Q: What chemical problem does this site pose?

A: The target, an EF-Tu/IF-2/RF-3 family GTPase from Pseudoalteromonas, presents strands and loops where hydrophobic side chains lie among charged ones. A binder has to cover the former without stranding the latter. All structures and binding outcomes here are computed, not measured.

Q: The target sequence is: KVWEDKIVELAEALDSYIPEPERDIDKPFIMPIEDVFSIQGRGTVVTGRVEAGIINVNDEVEIVGIKETTKTTCTGVEMFRKLLDEGRAGENIGALLRGTKRDEVERGQVLAAPGTITPHTKFEAE

The starting nanobody is: DVQLQESGGGLVQAGGSLRLSCAASGSIDRFRILGWWRQAPGKEREFVARILPFNTIELADSVKGRFTISIDSAENTLALQMNRLKPEDTAVYYCFARNGRDYWGQGTQVTVSS

Numbering runs sequentially along each chain, with no antibody scheme, and every substitution is in the binder. The first candidate is Phe54 to Gln, in CDR2. The ring sits in a target pocket that includes Ile39, Val45, Val77, Leu83 and Leu96. Should I worry about losing it?

A: Yes, binding is predicted to worsen. Gln keeps the backbone hydrogen bonds to target Arg42 and Glu78 and adds a side-chain bond to Glu78, but loses the hydrophobic packing, which probably matters more. The starting design remains the current lead.

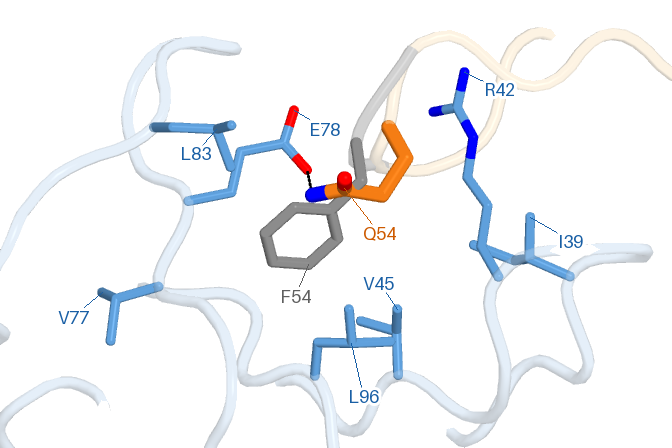
Phe54 to Gln near target Ile39, Val45, Glu78 and Leu96, with the old side chain gray, the new one orange and target residues blue. Only one of the repeated predictions is pictured each time, with dashes for its possible hydrogen bonds; the description keeps to bonds found in a majority of the models.

Q: Do Ile33 to Glu, in CDR1, and Pro53 to Arg, in CDR2, leave predicted affinity intact? Both old residues touch target Phe37, and the proline also meets Val45.

A: Yes, it is about the same, so neither is kept. Arg53 forms a salt bridge with target Glu78 but approaches the like-charged Arg81, while Glu33 leaves Phe37. Gains and losses may cancel.

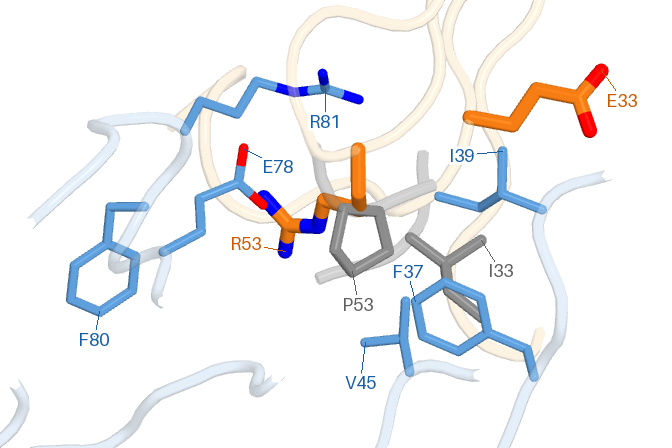
Pro53 to Arg and Ile33 to Glu, with target Phe37, Glu78 and Arg81.

Q: Leu52 rests against target Phe37, and its backbone bonds to Arg81. Is Leu52 to Arg expected to enhance or reduce affinity?

A: Neither is expected, and the lead stands. Arg keeps both interactions, its long aliphatic stem perhaps substituting for leucine.

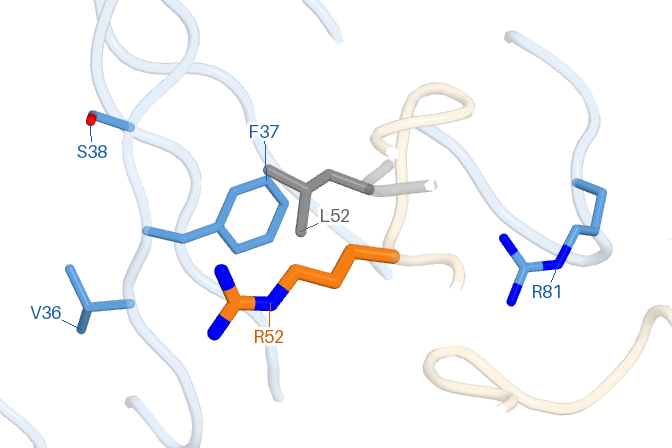
Leu52 to Arg, with target Phe37 and Arg81.

Q: Asp29, in CDR1, only grazes target Phe80 and Arg81, while Arg98, in CDR3, forms a salt bridge with Asp35. Might Asp29 to Leu with Arg98 to His wreck binding?

A: No, it should improve greatly, and this becomes the current lead. Leu29 lies against target Arg81, and His98 hydrogen-bonds to Asp35 while touching Phe37. The added packing plausibly outweighs the salt bridge, though the credit belongs to the pair.

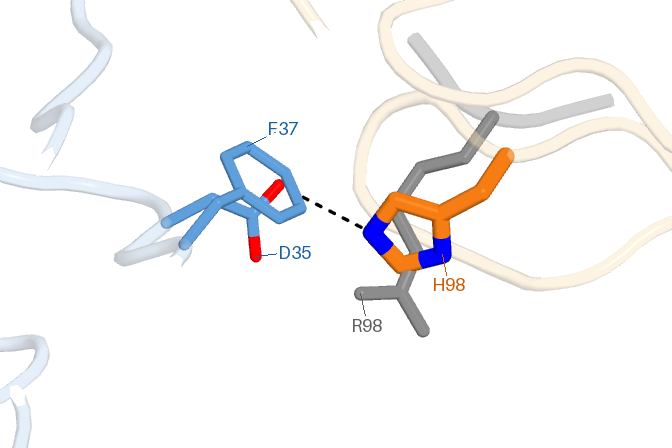
Arg98 to His, with target Asp35 and Phe37.

Q: Does predicted affinity survive Ile33 to Phe with Phe54 to Met? The old residues contact target Phe37 and the pocket, respectively.

A: No, it drops sharply. Phe33 still touches Phe37, and Met54 reaches much of the pocket but misses Leu83 and Gly94. A flexible chain may fill it less well than a ring, although Phe33 could also be responsible.

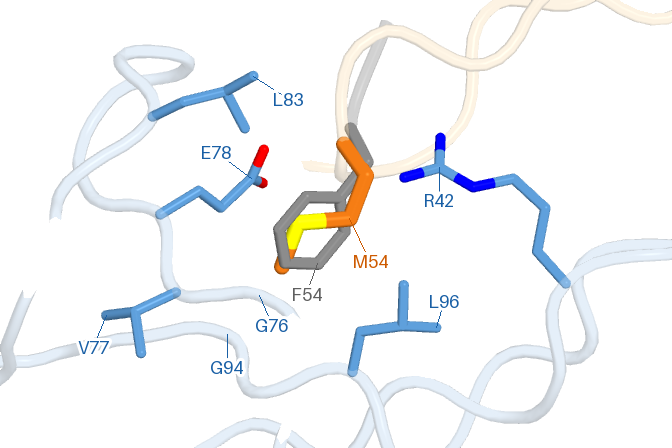
Phe54 to Met, with target Val77, Leu83, Gly94 and Leu96.

Q: Which way is Phe54 to Tyr, adding a hydroxyl to the ring in that pocket, expected to move affinity?

A: Steeply down, in the prediction. Tyr hydrogen-bonds to the target backbone at Gly76, Val77, Glu78 and Gly94, but loses packing against several residues, including Ile39 and Ala95. Accommodating the hydroxyl probably spoils the ring's fit.

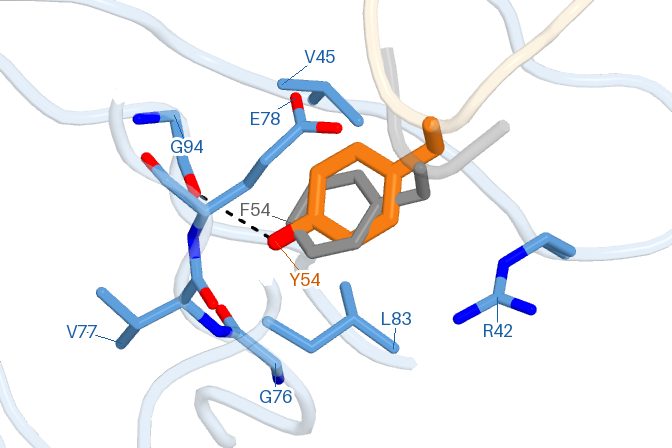
Phe54 to Tyr, with target Gly76, Val77, Glu78 and Gly94.

Q: Phe31 in CDR1 and Ile51 in CDR2 bond to target Arg81 through their backbones. Are Phe31 to Tyr and Ile51 to Val cause for concern?

A: No, they seem to leave predicted binding alone, and the lead is unchanged. Both bonds persist, presumably because they need no particular side chain.

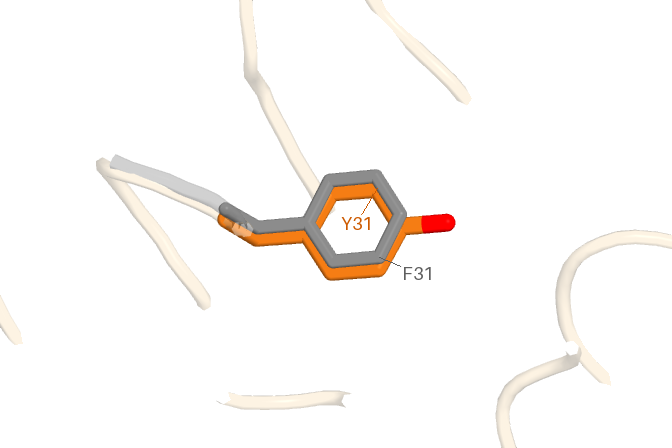
Phe31 to Tyr, with no target residue close enough to draw.

Q: Does Phe31 to Met, at that same backbone contact, preserve affinity?

A: Yes, modelled affinity is intact, with no gain to keep. The bond to target Arg81 remains, suggesting that the ring is dispensable.

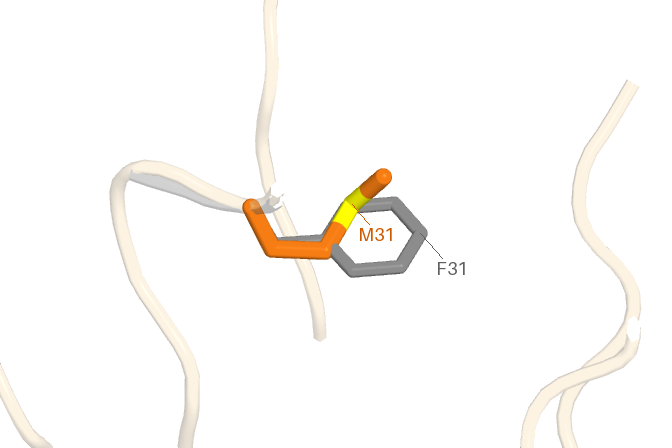
Phe31 to Met, with the old binder laid onto the new pose and no target residue close enough to draw.

Q: Leu29 lies against target Arg81, and Phe54 occupies the pocket. Should Leu29 to Ser with Phe54 to Val raise or lower predicted affinity?

A: It is expected to fall substantially. Ser29 still touches target Phe80 and Arg81, but Val54 packs only against Leu83. Valine is probably too short for the pocket, though serine may share the blame.

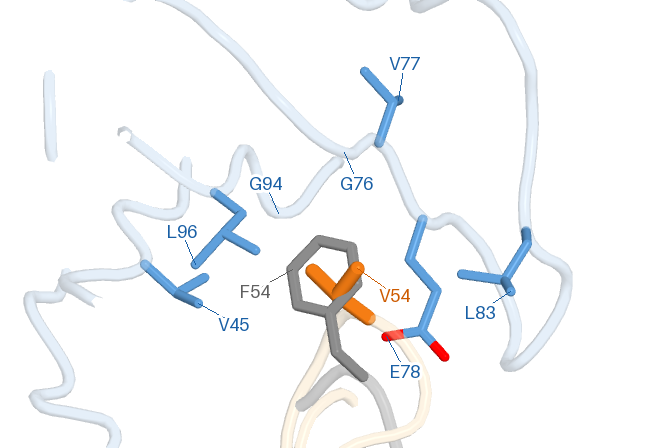
Phe54 to Val, with target Val45, Leu83 and Leu96.

Q: I'm uneasy about Leu29 to Asp with Pro53 to Leu, given their contacts with target Arg81 and with Phe37 and Val45, respectively. Should I be?

A: Yes, binding is predicted to weaken. Asp29 hardly reaches the target, and Leu53 trades proline's hydrophobic partners for Glu78. Either loss of packing could explain it.

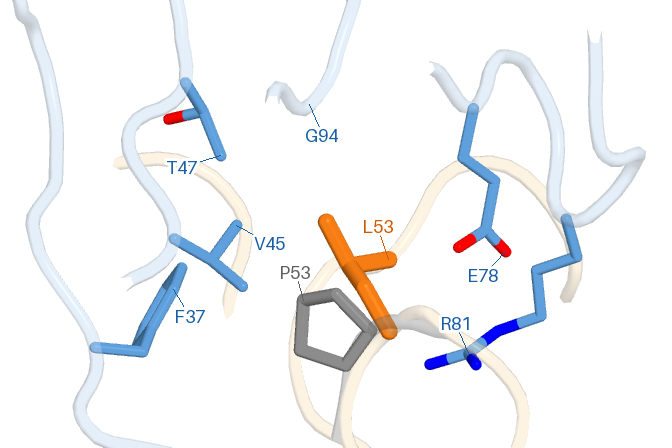
Pro53 to Leu, with target Phe37, Val45 and Glu78.

Q: Does affinity hold with Phe31 to Ala, removing most of the residue whose backbone bonds to target Arg81?

A: Yes, it is predicted to hold, and the lead stays. Even alanine keeps that bond, so the backbone appears to do the work here.

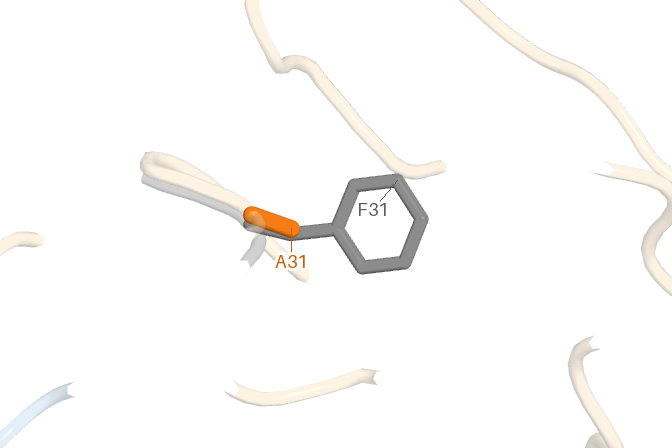
Phe31 to Ala, with no target residue close enough to draw.

Q: Are Pro53 to Asp and Phe54 to Trp expected to help or hurt? These positions cover target Phe37, Val45 and the pocket.

A: They are expected to hurt badly. No reliable bound arrangement emerges, so there are no contacts to interpret. Trp may be too large, or Asp poorly suited to the vicinity of target Glu78.

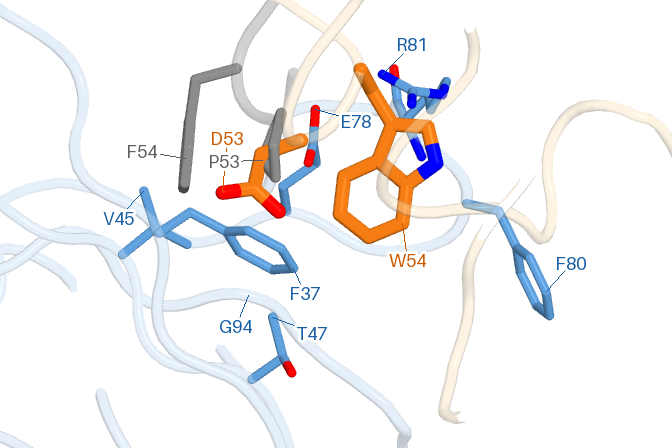
Phe54 to Trp and Pro53 to Asp laid onto the earlier pose, with target Phe37, Val45 and Glu78.

Q: Arg32, in CDR1, touches target Phe37 and Thr47, with a backbone bond to Arg81. Could Arg32 to Trp damage binding?

A: No, the prediction improves, making this the current lead. Trp keeps those contacts and extends to target Asn92, Ile93 and Gly94. Its broad indole probably covers the strand surface better, even though binder Phe54 loses touch with Ile39.

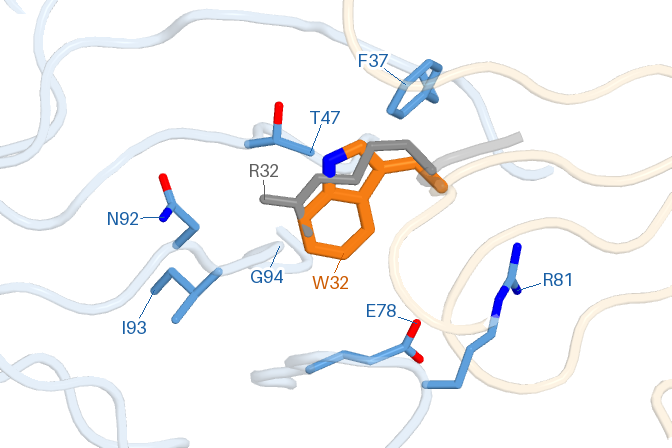
Arg32 to Trp, with target Phe37, Thr47, Asn92, Ile93 and Gly94.

Q: Pro53 now contacts target Val45, and Gly100 in CDR3 just brushes Asp35. Do Pro53 to Asp and Gly100 to Tyr leave affinity intact?

A: No, predicted affinity falls heavily. The complex is too uncertain to supply contacts. Asp53 is common to both such failures so far, but tyrosine might also crowd the interface.

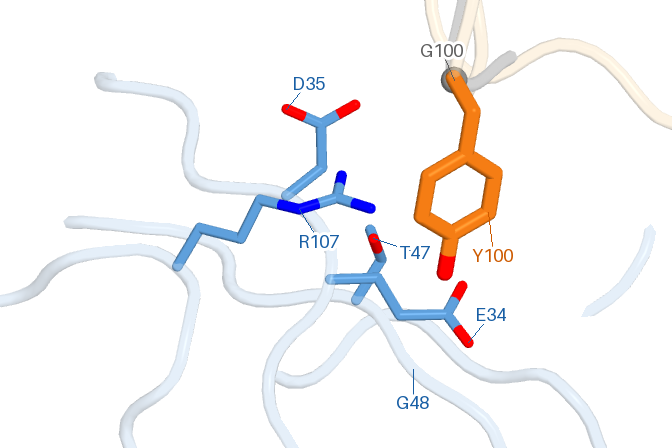
Gly100 to Tyr laid onto the earlier pose, with target Glu34, Asp35 and Arg107.

Q: What is expected from Phe54 to Lys, in the pocket, with Asn55 to Trp, which replaces a residue skimming target Glu78 and Leu83?

A: A large reduction in predicted affinity, with no trustworthy placement of the binder. Burying a charge among hydrophobic residues is likely costly, though Trp55 cannot be cleared.

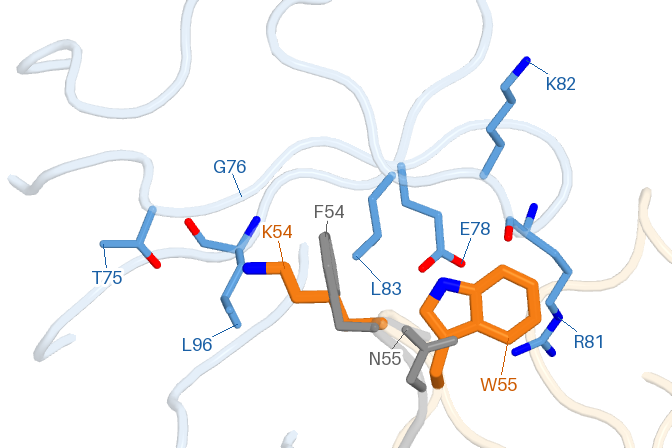
Phe54 to Lys and Asn55 to Trp laid onto the earlier pose, with target Glu78, Leu83 and Leu96.

Q: Should Phe31 to Arg with Pro53 to Glu worry me? Phe31 has its backbone bond to target Arg81, and Pro53 meets Val45.

A: Yes, modelled binding is much weaker. Arg31 keeps the bond, but Glu53 leaves Val45 for target Phe37 and Glu78, and several other binder contacts slip. Repulsion between the glutamates is a plausible cause, given how tolerant position 31 has been.

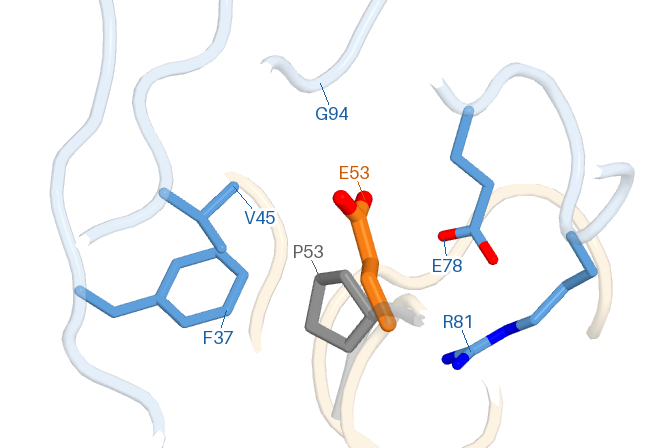
Pro53 to Glu, with target Phe37, Val45 and Glu78.

Q: Trp32 spans target Phe37, Thr47 and Asn92 through Gly94, while Ile51 makes a backbone bond to Arg81. Is affinity retained with Trp32 to Ser and Ile51 to Phe?

A: No, it is predicted to drop. Ser32 keeps its backbone bond but packs only against Phe37, and Phe51 loses its bond to Arg81. Both changes may contribute.

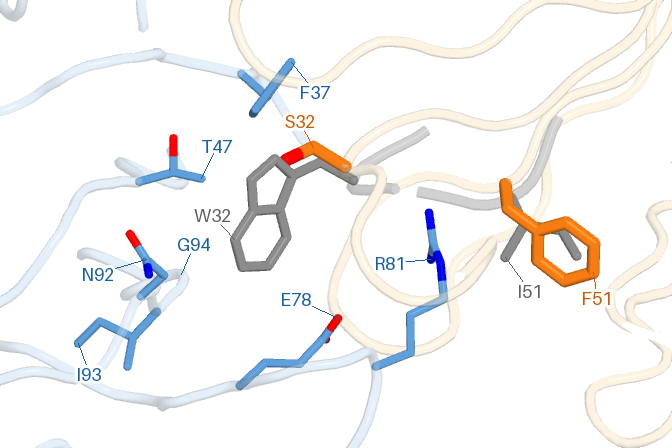
Trp32 to Ser and Ile51 to Phe, with target Phe37, Thr47, Arg81 and Asn92.

Q: Ile33 touches target Phe37, and Thr56 in CDR2 touches Ile39. Are Ile33 to Val and Thr56 to Ala expected to enhance or reduce affinity?

A: They are expected to enhance it, giving a new current lead. Both smaller residues keep their partners, while binder Pro53 regains Phe37 and Phe54 regains Ile39. Trimming may let CDR2 settle more closely, though neither substitution is isolated.

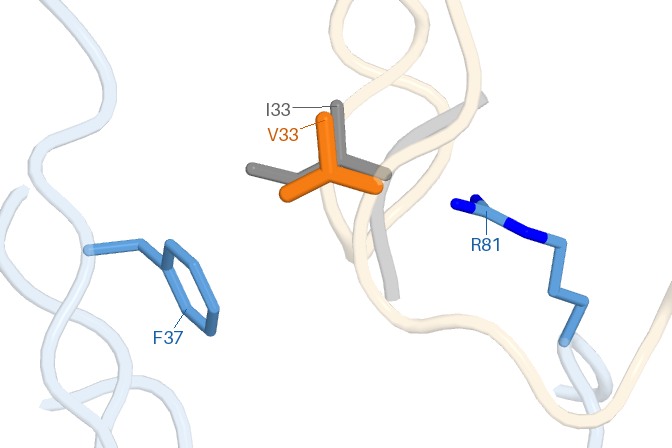
Ile33 to Val, with target Phe37 and Arg81.

Q: Might Pro53 to Val with Glu58 to Leu harm binding? Pro53 contacts target Phe37 and Val45, and Glu58 lightly touches Ser38.

A: Yes, binding is predicted to worsen greatly. Val53 retains only Val45, Leu58 makes no consistent contact, and binder Trp32 loses target Gly94. These modest changes do not fully explain the drop, though proline may help shape the loop.

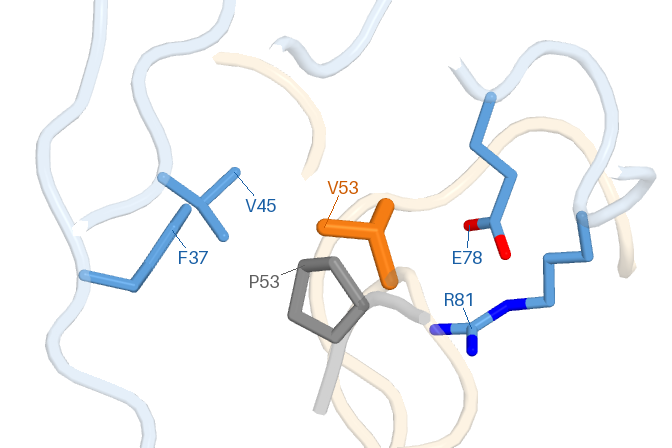
Pro53 to Val, with target Phe37, Val45 and Glu78.

Q: Which design is best overall?

A: The one carrying Leu29, Trp32, Val33, Ala56 and His98. Its interface is confidently modelled, and it is predicted to bind far better than the start.

Its sequence is: DVQLQESGGGLVQAGGSLRLSCAASGSILRFWVLGWWRQAPGKEREFVARILPFNAIELADSVKGRFTISIDSAENTLALQMNRLKPEDTAVYYCFAHNGRDYWGQGTQVTVSS

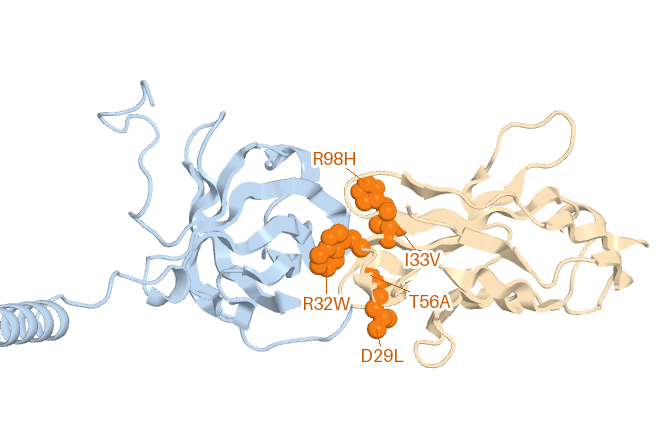
The final complex, with the target pale blue, the binder pale orange and side chains that differ from the start as orange spheres.

Q: What does this target want from a binder?

A: The predictions favor Phe54 in the hydrophobic pocket, Pro53 against target Phe37 and Val45, and a broad aromatic, Trp32, reaching Asn92 through Gly94. They also favor two pairs: Leu29 by target Phe80 and Arg81 with His98 by Asp35 and Phe37, and compact Val33 and Ala56 against Phe37 and Ile39. Binder positions 31, 51 and 52 hold target Arg81 through their backbones, and 31 accepts varied side chains.

The predictions argue against replacing Phe54, even with tyrosine, and against acidic residues at 53, near target Glu78. Only arginine, paired with Glu33, replaces that proline without a predicted loss. Overall, they favor close nonpolar packing over extra polar bonds gained at its expense.